# Side chains at the interface of a minibinder and a hydrogenase maturation protease

The target is a hydrogenase maturation protease from Oceanospirillaceae: MNAAIVLSLGHPLRSDDGFGERLLQRFEQRYEIPEQVLCLHGGTRPVAHYDRIAGCRWLIVLDAVRYSDAGSDLRVIDPLPVLDCERQLAVHELGLAELLQLMAVLGEAPARVSLVGAAFASLDWGPALSRALEQRLPQACERLATLLEHNGIRLRQRAPQGDPACTS

The starting design is an 84-residue minibinder: SSPRAEAYAPIVRAVVMSGLSFEEKGRRLFEEFQANGGDPIFFKALPVVFRRKGVPEDEAVRIVFALAKQLMPEQIAQLADGLR

This is the structural model for those sequences.
């Protein structure tokens, strides 16, 4: 049984809605993933992953969110209350709040849920994040790593992937 | 205990008590839900049948999630409400 499941959500061709996927890709590129951590690229249908997340010890969601203010602030919410999570999740969200509600009714909710989120500025069609969210990715990746390490999950950074032919 | 939920119980029972796999039960429950106009009261028949037929909790959970995989988010919320 995994100590944590890291789930990215969002549509990668809808601008900032790709933030969760981009964050998970960056995390996987920067760190060796310990056996006790499962990374799931969740796309737009979190219910498709219910078998792996039902009753899990810890679900960490990576997602673009909507805040009431105009900022693109990065937020880490730990724990995210399962019964009231709709207040923290984006209005356009992909059914995660509904899935968590169903899981709670069935006694299958994750024991702990956390969110690493950033406010989106654009949901236009296109694969590029806004400049603001692109610039937040390094800090978001470090916040995710810190969250895991503060909970006893040690991470090792990968060696940089260089081009060996670039020596003079 | 709704009279409309009771009307759905024979349909739901036939699928739940079948020899189908859990995944196929989910698909068949969705088909019956659709065939009955997508009425959210359909979902209230599930706990009635599970209790009445003594379906083990772990099997009931698997059937419910197999059904949920067929649903839109709004319908997943309706399913959760019907199970409460």
């Amino acid at each position: 049984m995994n100590a944590a499941i890291v789930l990215s959500l969002g549509h990668p061709l809808r601008s900032d809605d790709g933030f969760g996927e981009r964050l998970l890709q960056r995390f996987e590129q920067r760190y060796e993933i310990p056996e006790q951590v499962l990374c799931l690229h969740g796309g737009t249908r979190p219910v498709a992953h219910y078998d792996r997340i039902a009753g899990c010890r810890w679900l960490i969601v990576l997602d673009a969110v909507r805040y009431s203010d105009a900022g693109s602030d990065l937020r880490v919410i730990d724990p995210l209350p399962v019964l009231d999570c709709e207040r923290q999740l984006a209005v356009h969200e992909l059914g995660l709040a509904e899935l968590l509600q169903l899981m709670a009714v069935l006694g299958e909710a994750p024991a702990r849920v956390s969110l690493v989120g950033a406010a989106f500025a654009s949901l236009d069609w296109g694969p590029a994040l806004s400049r603001a969210l692109e610039q937040r990715l390094p800090q978001a990746c470090e916040r995710l790593a810190t969250l895991l390490e503060h909970n006893g999950i040690r991470l090792r950074q990968r060696a940089p992937q260089g081009d060996p032919a670039c020596t003079s | 205990s709704s009279p409309r939920a009771e009307a759905y119980a024979p349909i739901v029972r036939a699928v739940v008590m079948s020899g189908l796999s859990f995944e196929e039960k989910g698909r068949r429950l969705f088909e019956e839900f659709q065939a009955n106009g997508g009425d959210p009261i359909f979902f209230k028949a599930l706990p009635v049948v599970f209790r009445r037929k003594g379906v083990p909790e772990d099997e009931a959970v698997r059937i419910v999630f197999a059904l949920a995989k067929q649903l839109m988010p709004e319908q997943i919320a309706q399913l959760a409400d019907g199970l409460r």

The site on the target is mostly helical. Val47, Tyr50, Leu99, Leu102 and Leu106 form a largely hydrophobic surface, bordered by charged residues such as Arg45, Asp51, Glu98 and Glu108. The binder meets it with Val61, Val64, Phe65 and Lys69 from helix 4, and Pro73, Ile76, Leu79 and Ala80 from helix 5.

All structures and outcomes here are computed predictions, untested by experiment. Each candidate adds one mutation to the best design so far.

## Along helix 4

Once D58R is in place, the binder is predicted to hold the target far more tightly. Neither aspartate nor arginine makes a lasting target contact from this helix 4 position, so contacts do not explain the gain. Reversing the charge may suit the target's acidic residues, such as Glu108, at a distance. D58R is carried forward.

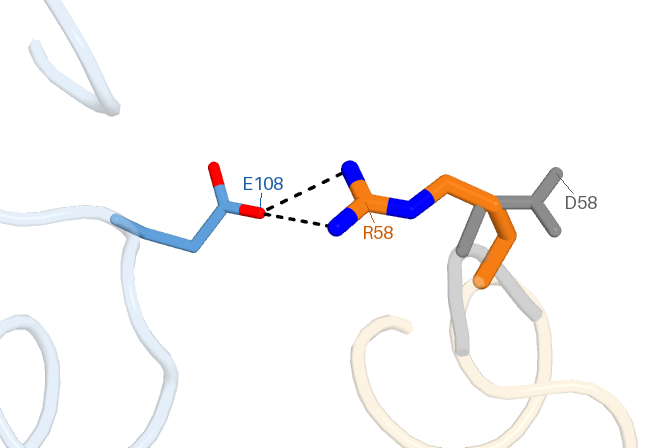
D58R near target Glu108, with the old side chain in gray, the new one in orange and the target in blue. Throughout, dashed lines are the polar contacts of just the one model drawn; a bond that most other predictions lack is treated as absent in the text.

With K69Y, predicted binding comes out weaker than for the best design so far. Tyrosine preserves the backbone hydrogen bond to target Arg45 and adds a contact with target Ala48. The lost positive charge may matter more than the added packing, and Lys69 stays.

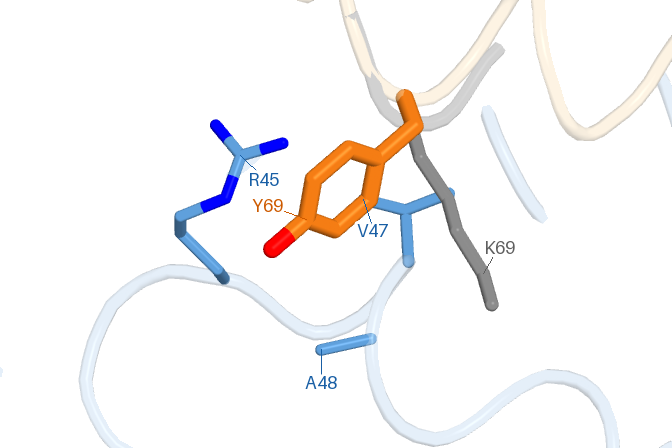
K69Y with target Arg45, Val47 and Ala48.

The expected effect of F65L on affinity is strongly detrimental. Binder Phe65 lies against target Tyr50, Leu99, Leu102, Met103 and Leu106, whereas the smaller leucine reaches only Tyr50. Lost packing is the visible change, though that alone does not establish the cause. The mutation is dropped.

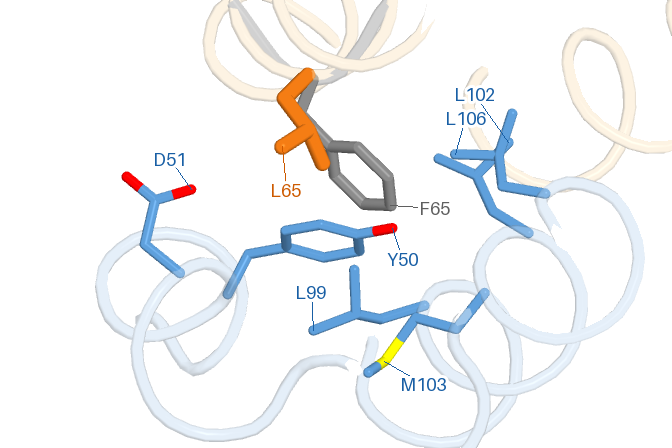
F65L among target Tyr50, Leu99, Leu102, Met103 and Leu106.

## Helix 5 and the binder's loops

When introduced into this binder, L79E severely impairs predicted binding. Leu79 on helix 5 rests against target Leu102, and with glutamate there the binder has no reliable placement on the target. A likely reason is the cost of drawing a charged group out of water and against a hydrocarbon side chain. Leu79 is retained.

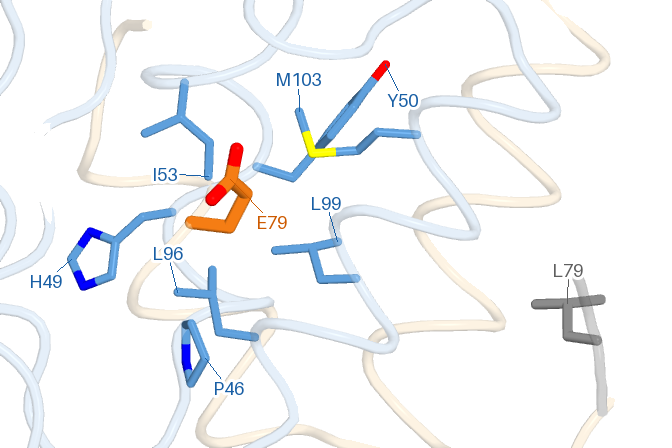
L79E superimposed on the earlier design's pose, with target residues including Tyr50, Leu96, Leu99 and Met103.

Once G38N is made, the binder is expected to bind much as before. This loop position has no persistent contact with the target as either glycine or asparagine, which fits the neutral result. The mutation is not kept.

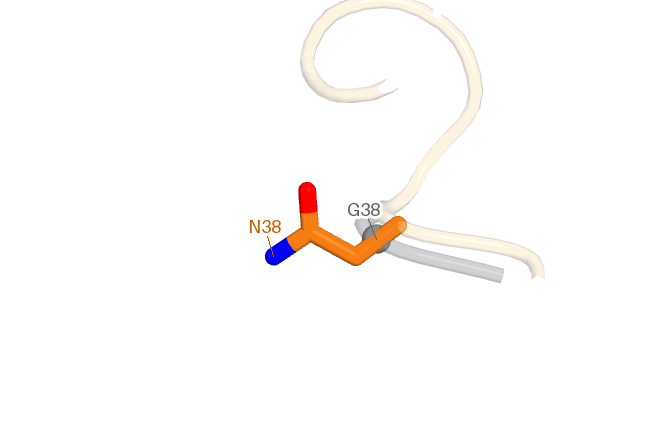
G38N, with no target residue near enough to be shown.

With R84K, computed binding is about equal to that of the best design so far. The binder's last residue touches target Val105 in both forms. Arginine and lysine each carry a positive charge on a long aliphatic stem, so they probably serve alike here. Arg84 stays.

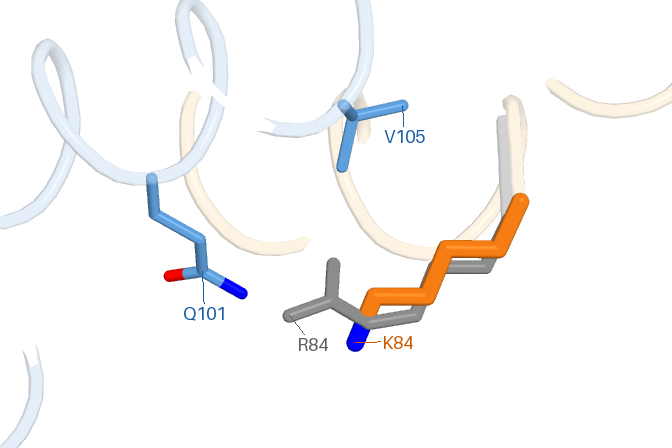
R84K beside target Gln101 and Val105.

## The acidic borders of the site

The predicted effect of V61K on affinity is beneficial. Val61 on helix 4 only grazes target Leu106 and Glu108. The longer lysine packs against both, donates a hydrogen bond to the Leu106 backbone and forms a salt bridge with Glu108. Its reach and polar tip appear to suit this edge of the hydrophobic surface. The best design so far becomes D58R+V61K.

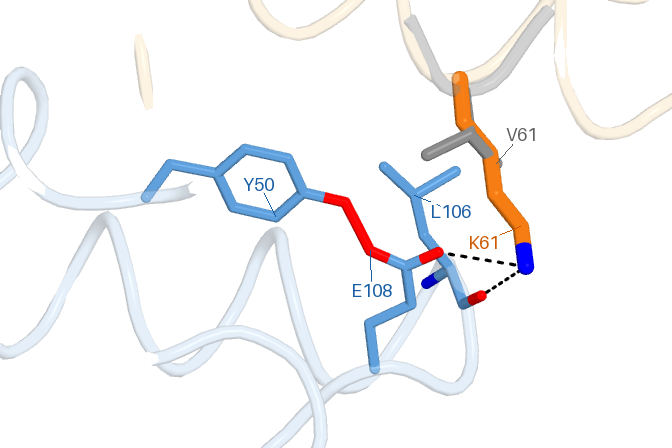
V61K with target Tyr50, Leu106 and Glu108.

Introducing P73Y greatly weakens modelled binding. Pro73 on helix 5 fits against target Gly95 and Glu98, but the tyrosine candidate cannot be positioned with confidence. Because glycine lacks a side chain, a partner can come very close to its backbone, perhaps too close to accommodate an aromatic ring. Proline's rigidity is also lost. The mutation is discarded.

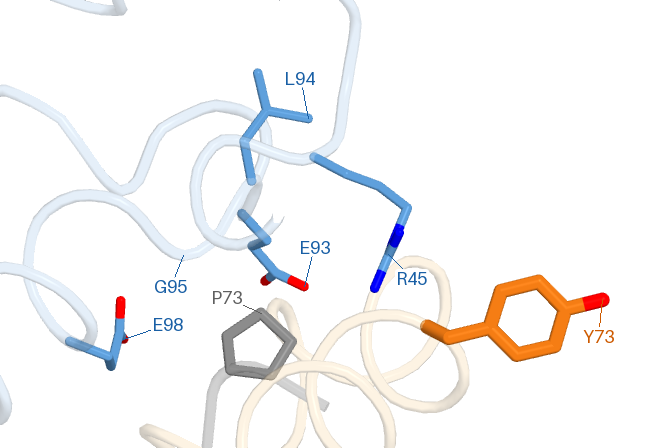
P73Y overlaid on the earlier design's pose, near target Glu93, Gly95 and Glu98.

Once P73H is in place, the binder is predicted to bind far more loosely. Proline's contacts with target Gly95 and Glu98 again give way to an uncertain binding arrangement. Histidine is smaller than tyrosine and could in principle pair with a nearby carboxylate, yet it apparently cannot replace proline's shape or its restraint on the backbone. Pro73 remains.

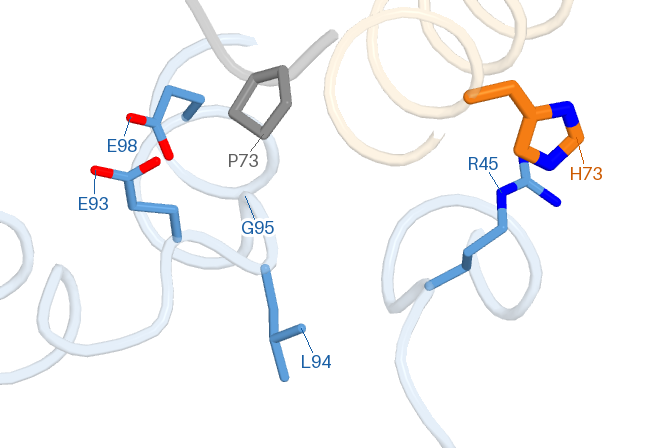
P73H overlaid on the earlier design's pose, near target Glu93, Gly95 and Glu98.

## The hydrophobic surface and its surroundings

With F65A, predicted binding comes out stronger than for the best design so far. Alanine keeps the contact with target Tyr50 and gives up those with Leu99, Leu102, Met103 and Leu106. Elsewhere, binder Lys69 gains a salt bridge to target Asp51, while binder Lys61 loses its bridge to target Glu108.

Leucine shed the same contacts at position 65 and fared far worse, so the amount of packing cannot explain both results. A very small side chain may let helix 4 settle in a way that branched leucine prevents, although leucine was tried before V61K was present. The best design so far is now D58R+V61K+F65A.

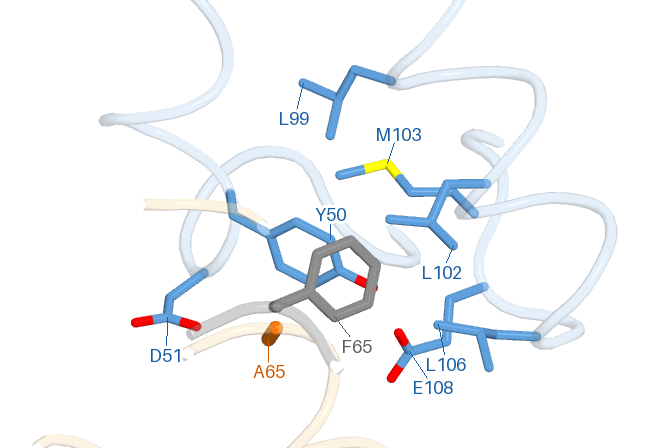
F65A with target residues including Tyr50, Asp51, Leu102 and Glu108.

No real effect on affinity is expected from A80T. Ala80 on helix 5 contacts target Leu102. Threonine keeps that contact and also reaches target Val105, while binder Pro73 picks up contact with target Glu98. There seems to be room for the larger side chain but no net benefit, so Ala80 stays.

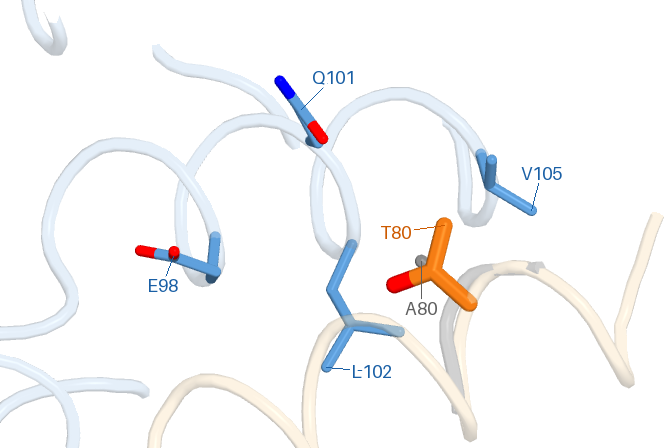
A80T with target Glu98, Gln101, Leu102 and Val105.

When introduced into this binder, K61N leaves predicted binding essentially unchanged. Like lysine, asparagine hydrogen bonds to the backbone of target Leu106 and touches target Glu108, and it also packs against Leu106. This suggests that, in the present design, a hydrogen bond donor matters more at position 61 than a charge. Lys61 is kept.

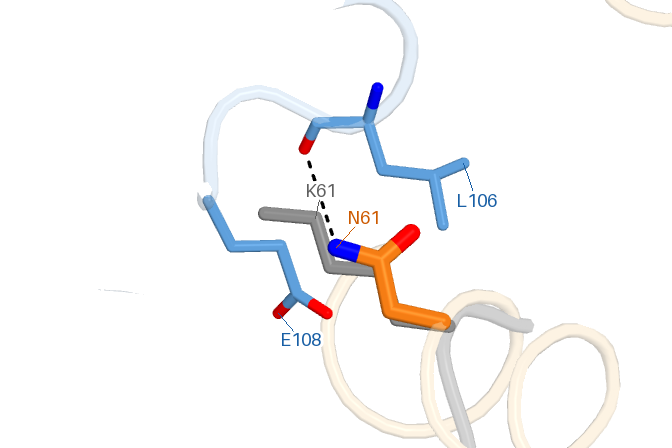
K61N beside target Leu106 and Glu108.

Once A68V is made, the modelled binder holds the target far more loosely. Ala68 on helix 4 only brushes target Val47 and Leu102, whereas valine presses on target Tyr50. New contacts appear from binder Ala65, Ile76 and Leu83 to target Asp51, Leu99 and Val105, respectively. However, binder Lys61 loses both its hydrogen bond to target Leu106 and its contact with Glu108, and binder Val64 leaves target Leu102. The branched side chain seems to shift the helix off its seat. Ala68 is retained.

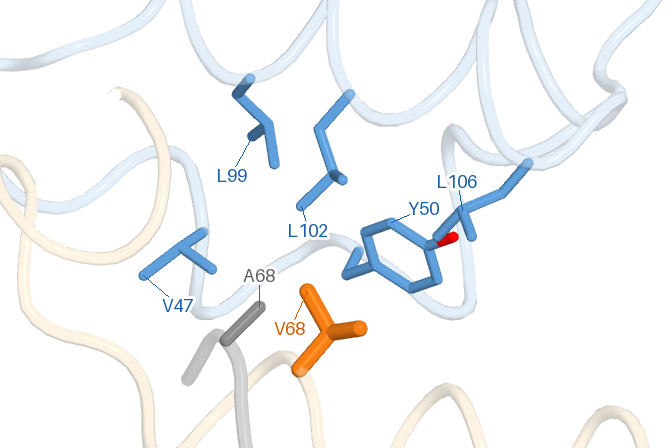
A68V among target Val47, Tyr50, Leu99, Leu102 and Leu106.

With K69R, computed binding about matches that of the best design so far. Arginine preserves the backbone hydrogen bond to target Arg45 and the salt bridge with target Asp51, and adds contact with target Val47. Taken with the weaker tyrosine candidate, this points to positive charge as the useful feature. Lys69 stays.

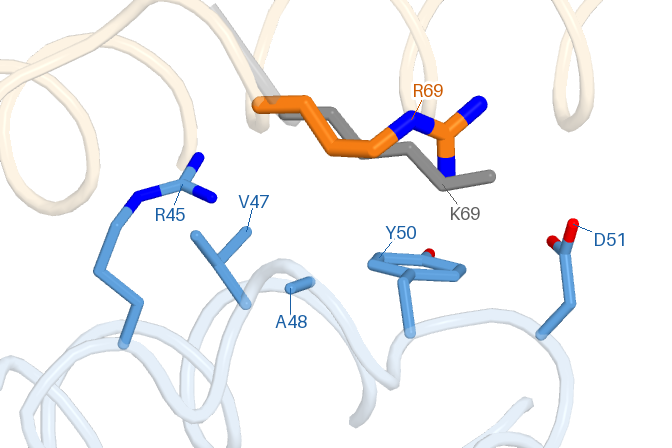
K69R with target residues including Arg45, Val47 and Asp51.

## Along the contact face of helix 5

The expected effect of L83F on affinity is negligible. Binder Leu83 skims target Leu102, Val105 and Leu106. Phenylalanine settles more firmly against Leu106, and binder Ala68 gains contact with target Tyr50. The added packing brings no clear advantage, and the mutation is not carried forward.

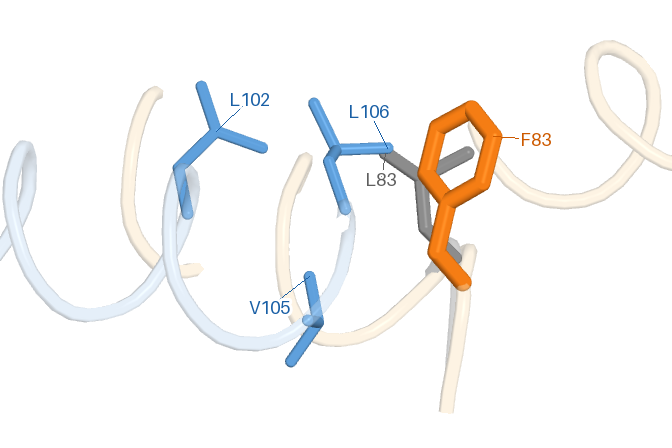
L83F near target Leu102, Val105 and Leu106.

Introducing L79F makes little difference to predicted binding. Phenylalanine rests on target Leu102 as leucine does, and binder Ala68 again gains contact with target Tyr50. Set beside the glutamate candidate, this suggests that position 79 needs hydrophobic character more than an exact shape. Leu79 remains.

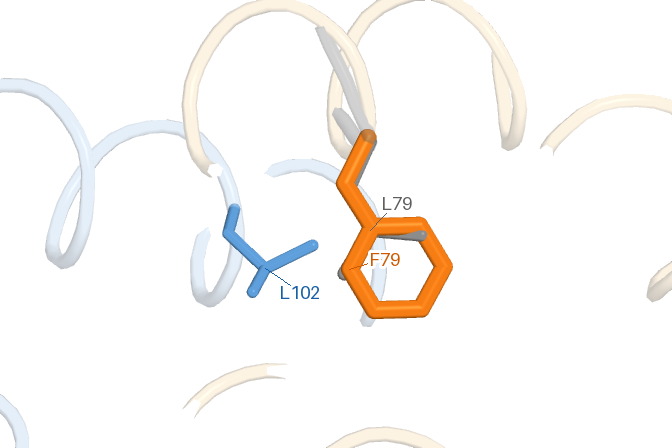
L79F beside target Leu102.

Once P73G is in place, the binder is predicted to bind far more weakly. In the best design so far, Pro73 sits against target Glu93 and Gly95, while the glycine candidate yields no dependable bound structure. Excess bulk cannot be the cause this time. All three replacements remove proline's compact ring and its backbone constraint, so the position plausibly depends on one or both. Pro73 is kept.

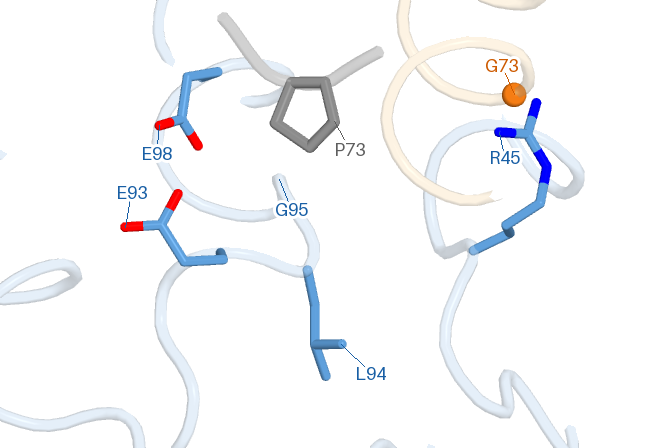
P73G superimposed on the earlier design's pose, near target Glu93, Gly95 and Glu98.

## The interface as a whole

The best design overall is D58R+V61K+F65A. It is predicted to bind far better than the starting design, and its interface is modelled with confidence.

Its sequence is: SSPRAEAYAPIVRAVVMSGLSFEEKGRRLFEEFQANGGDPIFFKALPVVFRRKGVPEREAKRIVAALAKQLMPEQIAQLADGLR

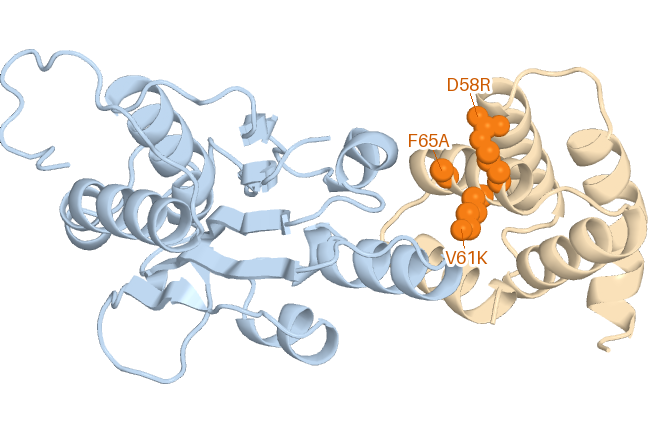
The final complex, with the target in pale blue, the binder in pale orange and the side chains changed by D58R+V61K+F65A as orange spheres.

The predictions favor a binder that covers target Leu102 and its neighbors with nonpolar side chains, here Val64, Ile76, Leu79 and Ala80. Proline is preferred at binder position 73, against target Gly95. Near target Tyr50, alanine is the favored choice among those tried at binder positions 65 and 68.

Around that core, they favor a hydrogen bond donor at binder position 61 for the backbone of target Leu106, and lysine or arginine at 69 for target Asp51. Arginine at binder position 58 is strongly preferred to aspartate, despite making no steady contact.

The changes to avoid in the binder, by the same predictions, are replacing Pro73, placing glutamate at 79 or tyrosine at 69, and using leucine at 65 or valine at 68. Larger side chains are tolerated at 80 and 83, but their extra contacts are not expected to tighten binding.